Mutations in a nanobody designed against an FeoA-like domain

Target, an FeoA-like ferrous iron transporter domain from the Bacteroidota/Chlorobiota group: MRLSEAPSNVELLVCEIRTGKEGKRKLNNLGIRTDELLLKISEAKWGPILVKPLSNGNSKIAIGRGIANKIEVSYDG

Starting nanobody (VHH): QVQLVESGGGLVQAEGSLRLSCLVSGDIFSTRVVGWYRQAPGKQREFVARITSGGYITYADSVRGRFTISKDNSKKTLYLQMGSLQPEDTAVYYCRLYKRPSYWGQGTQVTVSS

Here is the predicted structure of the unmutated complex.
């Protein structure tokens, strides 16, 4: 499912990042990379999506919905 | 080709301890989420614990406080230290390397007697 559609407060596995190479590199630098975990913190209907990458104990970051629609995630029910 | 080989299972008395190991062949061990699952007879396989590439750890509620997951990147080995074991912990324990599709071990039997 897309990160924009994923439930909040569950650990999400990043399955695929469908941005261009530069977008993927920027996300990787923030700790968002394929086969790593994210925590979706809040889910506002509008505006950016707040996540916490779990790979390095990173701070919360905001992801625009356009980018979030290009990040495929899954979780263990 | 990645292979996962679990070991350390066996028969143990209730309240006992056991340490499981999972040796992972392949350079991707240190860069992936790795974890443990278990399957009791007649039940669905369930999540036990996982550790991210950066060391962030998550436990299932049923094992929190009793089990400790760890890994050694130099040995490409994932560990599960199981303490305060109860008969309901009896299951085949599987290690998982998170990928699409994930790699799974063949499992190691843990049997806890009263």

The site on the target comprises strand residues L13, C15, D35, E36, L37 and E72 and loop residues E11, L54, S55, N56, G57 and D76. Numbering is sequential along each chain, with no antibody scheme applied. All structures and binding effects described here are computed predictions, and none has been measured.

In the starting model, the binder's CDR1 meets target D35 and L37. CDR2 reaches target E11, E36, L37, L54, S55 and D76, while CDR3 touches target L13, C15 and D76. Each variant is compared with the parent sequence, meaning the best design up to that point.

The G54H+R100E variant changes both CDR2 and CDR3. In the parent, binder G54 makes a backbone-to-backbone hydrogen bond with target S55, and binder R100 rests against target C15. The binder with these mutations is predicted to bind much less avidly than the parent sequence, and neither is kept. No reliable pose emerges, so the new contacts are unknown. Histidine may crowd the target loop, or glutamate may be repelled by an acidic surface, but this variant cannot separate the two.

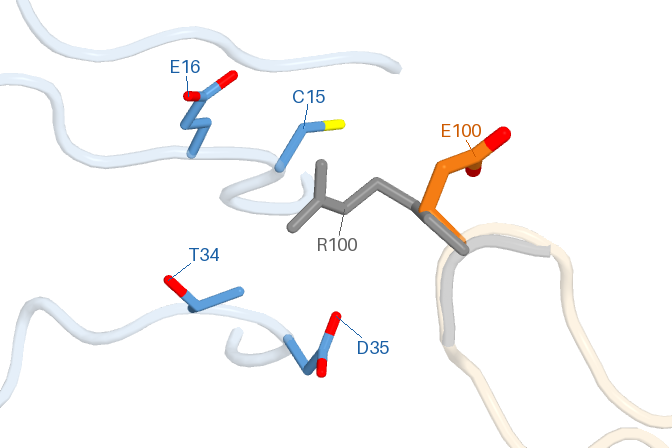
R100E laid onto the parent's pose near target C15, E16, T34 and D35, with the old side chain in gray, the new one in orange and target residues in blue. Dashes in these pictures mark polar contacts in a single prediction; the text counts only contacts that most of the models share.

K99F+R100K alters neighboring CDR3 positions, where binder K99 only grazes target D35 and binder R100 lies on target C15. Predicted binding suffers, and the parent stays. The model cannot place this variant with confidence. Position 100 keeps its charge but loses the flat guanidinium group, while position 99 trades a charge for an aromatic ring beside an aspartate. Either change could be responsible.

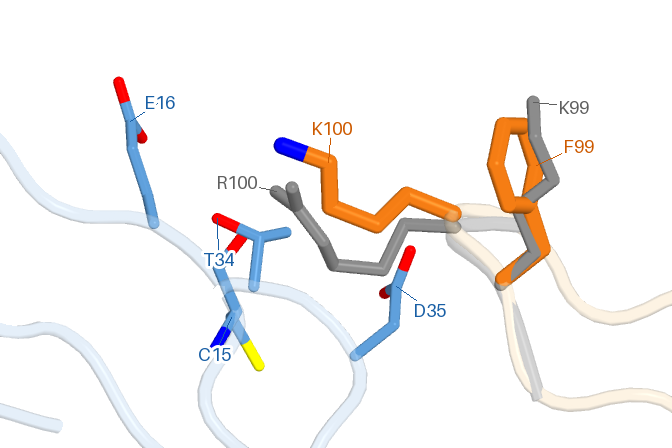
K99F+R100K laid onto the parent's pose, with target C15, E16, T34 and D35.

R100V changes only the binder arginine that packs against target C15. It is expected to render the binder far less potent at binding than the parent and is dropped. The variant has no dependable pose. Since the mutation stands alone, the loss belongs to position 100. Valine probably lacks the reach and charge that suit arginine to this edge of the site, although the earlier lysine variant leaves open whether charge alone would suffice.

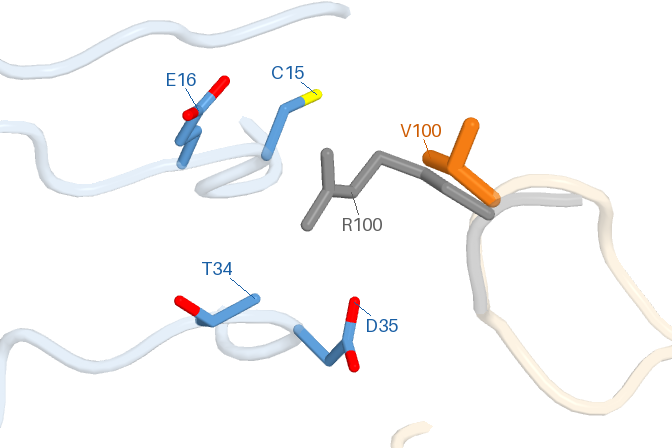
R100V laid onto the parent's pose, with target C15, E16, T34 and D35.

V33L lengthens a CDR1 side chain that sits against target L37. The predicted binding outlook is about neutral, so V33 is retained. The leucine packs on the same target residue, and contacts shift around it. Binder R32 loses its packing and salt bridge with target D35, and binder S53 exchanges a hydrogen bond to target E36 for one to the backbone of target S55. Binder Y56 and R100 pick up packing on target E11 and T34, respectively. These gains and losses appear to cancel.

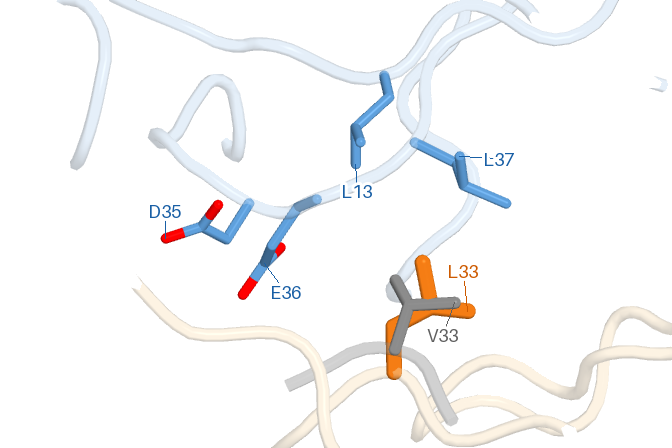
V33L with target L13, D35, E36 and L37.

G54M puts a long nonpolar side chain on the CDR2 glycine whose backbone bonds to target S55. For this variant, the interface is predicted to bind much worse, and the glycine stays. The modeling yields no trustworthy pose. Methionine may be a poor match for the polar loop around target S55 and N56, since it adds bulk without a good hydrogen-bonding group.

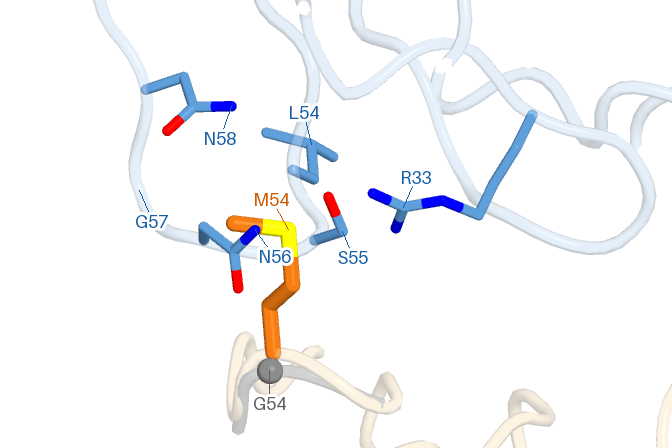
G54M laid onto the parent's pose, with target R33 and the target loop from L54 to N58.

R32H+T52H places histidines in CDR1 and CDR2. Binder R32 packs on target D35 and forms a salt bridge with it, while binder T52 hydrogen-bonds to the backbone of target L54. The binder with this pair is predicted to bind far more avidly than the parent, and it becomes the new parent sequence.

Binder H32 still packs on target D35, without the salt bridge. Binder H52 hydrogen-bonds to target E36 and packs against target L37, L54 and S55. Nearby, binder S53 gains hydrogen bonds to target E36 and S55, and the backbone of binder G54 gains one to target S55, though binder Y98 leaves target L13. An imidazole ring can lie against leucines while bonding to a carboxylate, which plausibly seats CDR2 more snugly. Because the mutations arrive together, the gain belongs to the pair.

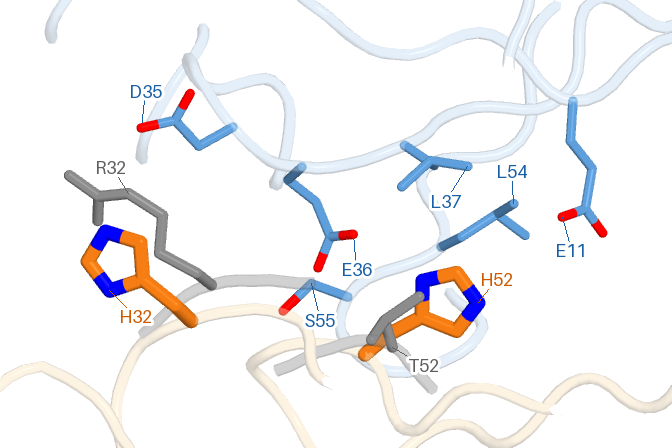
R32H+T52H with target E11, D35, E36, L37, L54 and S55.

R50Y replaces a CDR2 arginine that forms a salt bridge with target E11 and packs on target L37. Binding suffers badly in the prediction, and R50 is kept. No convincing pose is found. Tyrosine could in principle cover a leucine, but it cannot supply a positive partner for the glutamate, and its rigid ring may not fit where the flexible arginine does.

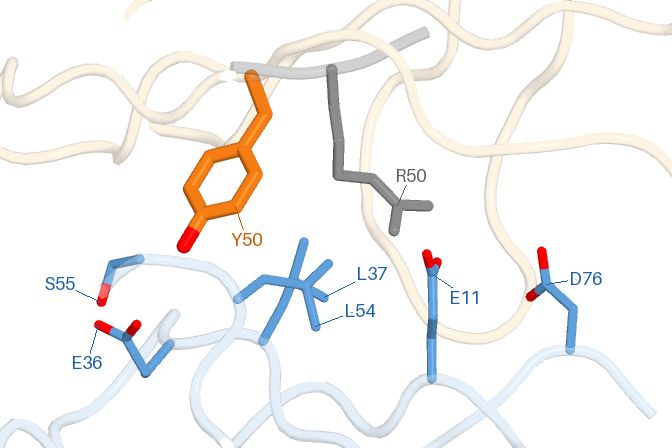
R50Y with target E11, E36, L37, L54, S55 and D76.

H52K exchanges the binder histidine that bonds to target E36 and lies against target L37, L54 and S55. The mutation is predicted to leave the binder much less potent at binding than the parent, so it is discarded. Where this variant would sit is uncertain. Lysine could pair with a glutamate, so the result suggests that the compact ring matters more here than a positive charge.

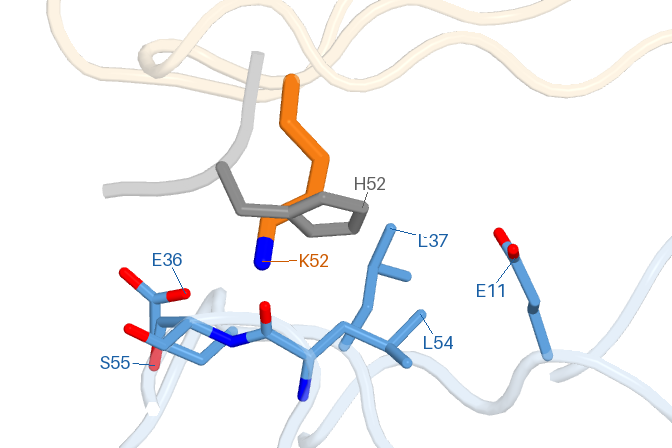
H52K with target E11, E36, L37, L54 and S55.

Y56R+Y98I replaces a tyrosine in each of CDR2 and CDR3. Binder Y56 packs along target L54, N56 and G57 and shares a backbone hydrogen bond with target S55, while binder Y98 rests on target L37. The computed binding outlook is strongly negative, and the parent is unchanged.

The binder shifts on the target. Its R56 only brushes target S55 and N56, although its I98 still reaches target L37. Binder V33 loses target E36 and L37, and binder H52 also comes off target L37. Binder H52 gains a hydrogen bond to the target L54 backbone, and the binder's framework Y37 engages target E11. Losing the ring along the target loop may loosen the fit, but a contribution from Y98I cannot be excluded.

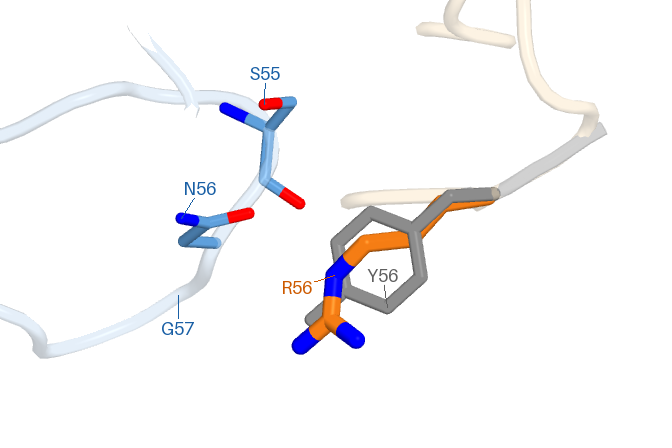
Y56R with target S55, N56 and G57, the old binder laid onto the new pose.

K99R changes the CDR3 lysine that makes only glancing contact with target D35. For this variant, the interface is predicted to bind about the same, and K99 stays. The arginine packs on target D35 and forms a salt bridge with it, and binder H32 gains a hydrogen bond to the same aspartate. The extra contacts bring no clear benefit, perhaps because pairing these charges barely repays the cost of separating them from water.

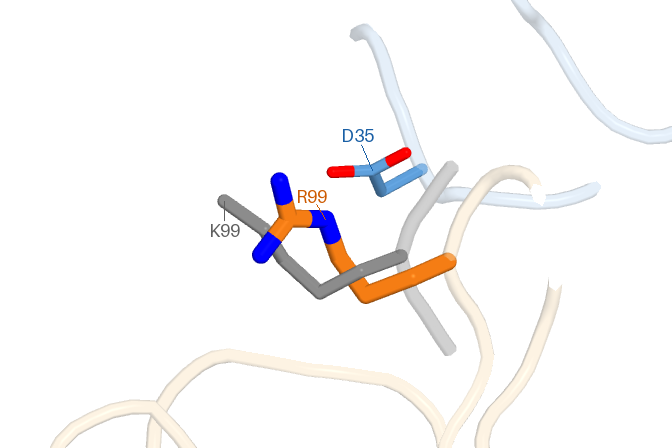
K99R with target D35.

G54N adds a short amide side chain where the binder's glycine backbone hydrogen-bonds to target S55. The binder with G54N should, by prediction, bind more avidly than the parent, and the mutation is carried forward. Binder N54 hydrogen-bonds to the backbone of target S55. Binder H32 gains a hydrogen bond to target D35, binder H52 gains one to the target L54 backbone, and binder Y56 packs on target S55. In exchange, binder V33 leaves target E36 and L37, and binder H52 leaves target L37.

Asparagine is small and polar, and it tolerates turn conformations otherwise typical of glycine. That may explain why it suits a position where methionine fares poorly, as does the double mutant containing histidine, though both were tried on the starting sequence.

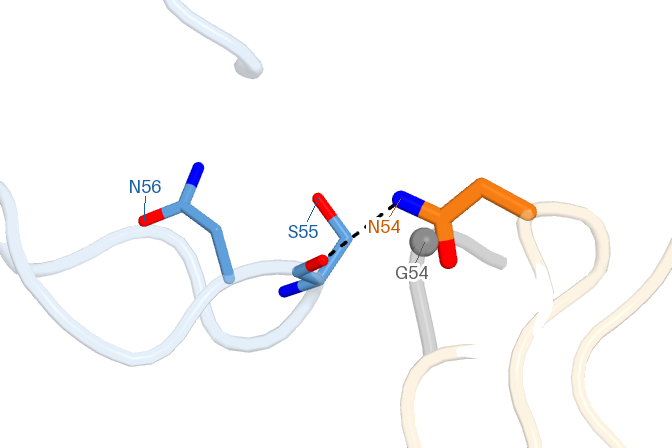
G54N with target S55 and N56.

P101G changes a CDR3 proline that has no lasting contact with the target. Predicted binding improves, and this variant becomes the parent sequence. The glycine makes no steady contact either. Elsewhere, a salt bridge from binder K99 to target D35 disappears, as does packing of binder R100 on target S74. The contacts do not explain the gain. One possibility is that removing the proline's backbone constraint lets CDR3 settle with less strain.

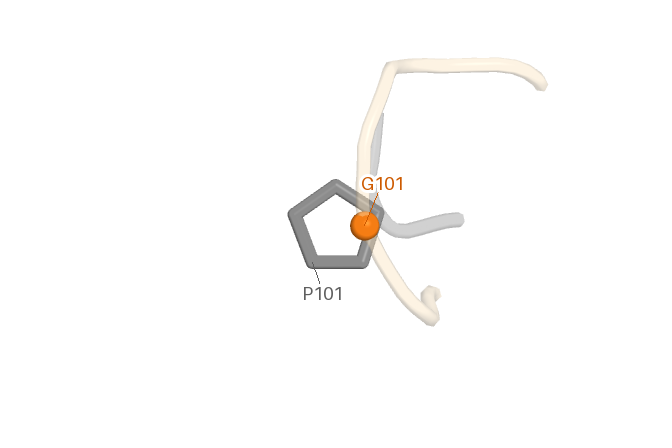
P101G, with no target residue close enough to be drawn.

H52Q substitutes an amide for the binder's imidazole, which now hydrogen-bonds to target E36 and the target L54 backbone and packs on target E36, L54 and S55. The mutation is expected to make the binder far less potent at binding, and the histidine is retained. Glutamine keeps the bond to target E36 and the packing on target L54 but loses the rest. Binder Y56 also leaves target N56, while binder V33, S53 and N54 gain contacts with target L37, E36 and S55, respectively. Bonding to the glutamate is apparently not enough without the ring's fit against the target loop.

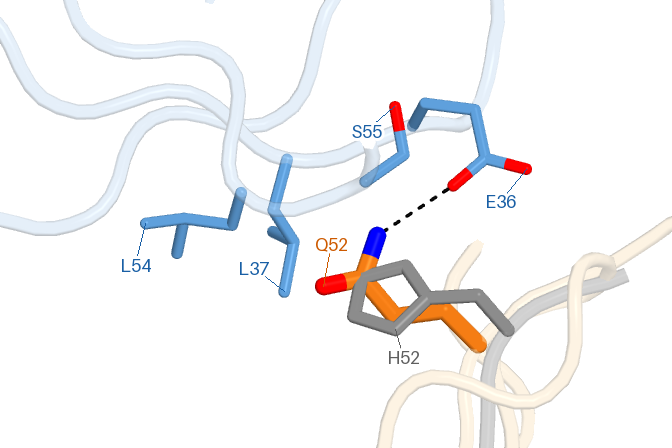
H52Q with target E36, L37, L54 and S55.

R96H+Y98W alters CDR3, where binder R96 forms a salt bridge with target D76 and binder Y98 lies against target L37. The predicted outlook for binding is very unfavorable, and neither mutation is kept. The binder adopts a different pose, in which its H96 scarcely reaches target L37 and L54. Its W98 hydrogen-bonds to the target E11 backbone and spreads over target E11 to L13, L37 and S74 to G77. Broad contact by one residue does not ensure a better interface. The lost salt bridge, the larger ring or both may displace the binder.

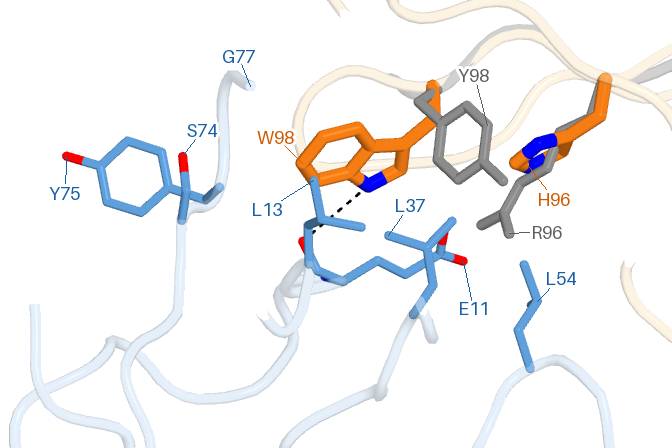
R96H+Y98W with target E11, L13, L37, L54, S74, Y75 and G77, the old binder laid onto the new pose.

H52K is next made in the parent carrying N54 and G101, where the binder's histidine engages target E36, L54 and S55. The resulting interface is predicted to bind much worse, and the parent stands. Once again the lysine variant has no well-defined pose. The same result in two backgrounds supports the idea that a flexible, charged chain cannot stand in for the ring.

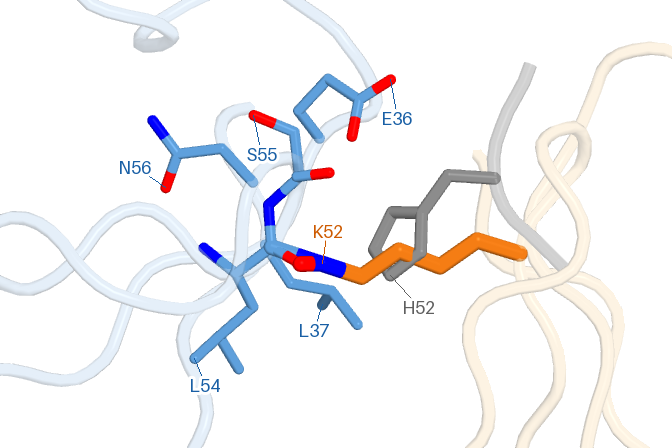
H52K with target E36, L37, L54, S55 and N56.

H52W offers a larger ring in place of the binder histidine lying between target E36 and the target's L54 and S55. The binder with H52W is expected to bind far less avidly than the parent, and it is set aside. No pose can be assigned with confidence. Tryptophan is aromatic and can donate a hydrogen bond, but it is probably too large for this space. Together with lysine and glutamine, it suggests that size, shape and polarity all have to match.

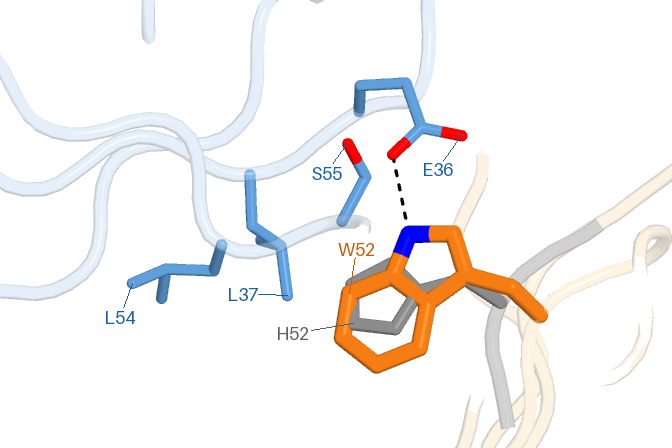
H52W with target E36, L37, L54 and S55.

H32D changes the CDR1 histidine that packs on target D35 and hydrogen-bonds to it. Computed binding suffers greatly, so H32 remains. The new aspartate sits close to target D35, and repulsion between the negative charges is the likely cause, along with the lost hydrogen bond. Binder Y56 also loses target N56. New contacts from binder V33 and S53 to target E36, and from binder H52 to target L37, do not appear to compensate.

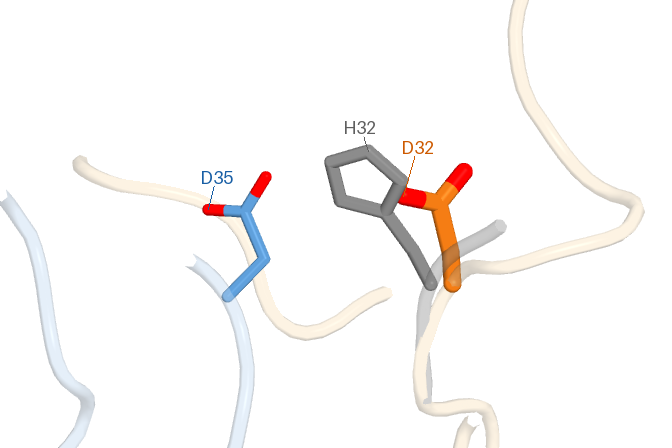
H32D with target D35.

Y56F removes the hydroxyl from the binder tyrosine that lies along target S55, N56 and G57. The variant is predicted to be about as potent at binding as the parent, which keeps its tyrosine. Phenylalanine covers the same stretch and also touches target L54. The ring seems to do the packing, with little help from the hydroxyl, which fits the weak contact made by arginine here earlier.

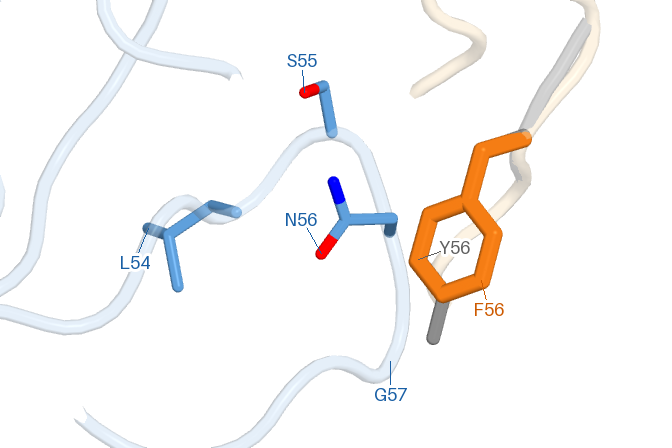
Y56F with target L54, S55, N56 and G57.

R50W+H52F brings large aromatic side chains into CDR2. Binder R50 pairs with target E11 and packs on target L37, while binder H52 bonds to target E36 and the target L54 backbone. The modeled binding outlook is sharply negative, and the pair is not adopted. The variant has no credible pose. It removes polar partners for both target glutamates while adding bulk. The effects cannot be separated, though other substitutions at each position also fare badly alone.

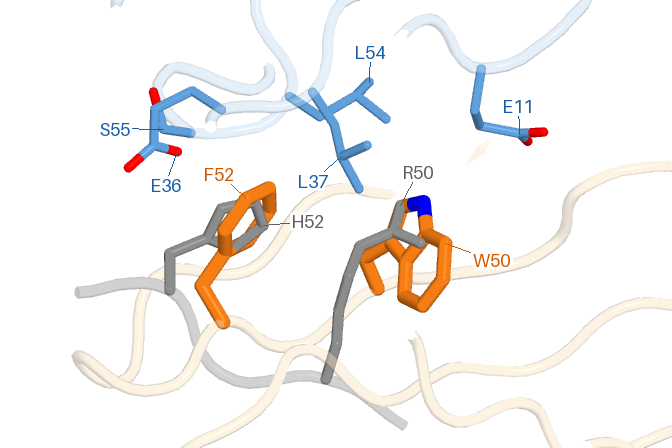
R50W+H52F with target E11, E36, L37, L54 and S55.

The best design overall carries R32H+T52H+G54N+P101G. It is predicted to bind far better than the starting nanobody, and its interface is modeled with confidence.

Final sequence: QVQLVESGGGLVQAEGSLRLSCLVSGDIFSTHVVGWYRQAPGKQREFVARIHSNGYITYADSVRGRFTISKDNSKKTLYLQMGSLQPEDTAVYYCRLYKRGSYWGQGTQVTVSS

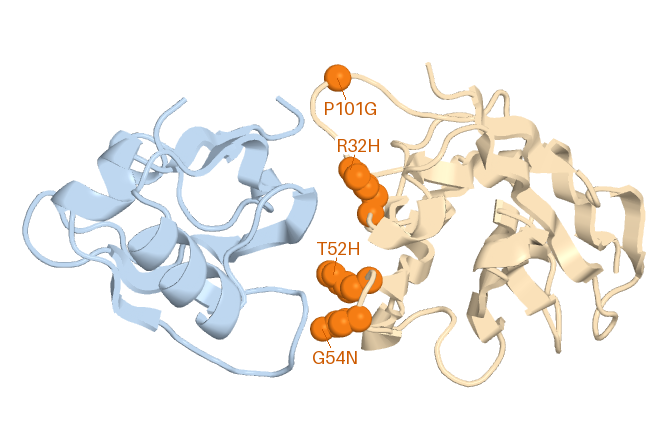
The whole final complex, with the target in pale blue, the binder in pale orange and side chains that differ from the start as orange spheres.

The predictions favor a binder that meets this target's acidic residues with positive or hydrogen-bonding side chains while laying rings against its leucines and loop. In CDR2, they favor histidine at position 52, bonded to target E36 and fitted against target L54 and S55. Asparagine suits binder position 54, beside the target S55 backbone, and either tyrosine or phenylalanine suits binder position 56. Around this center, binder R50 pairs with target E11, binder H32 bonds to target D35, and binder R100 lies on target C15 and forms a salt bridge with target E72 in the final model. Binder R96 pairs with target D76 and binder Y98 covers target L37, though neither was tested alone. Glycine is favored over proline at binder position 101, while V33L and K99R make little difference.

The predictions argue against a negative charge facing target D35, and against lysine, glutamine or tryptophan at binder position 52. They also disfavor methionine at binder position 54 and trading the arginines at binder positions 50 and 100 for uncharged residues. Extra bulk and extra contacts seem to count for less than a side chain whose shape and polarity match its patch of the target.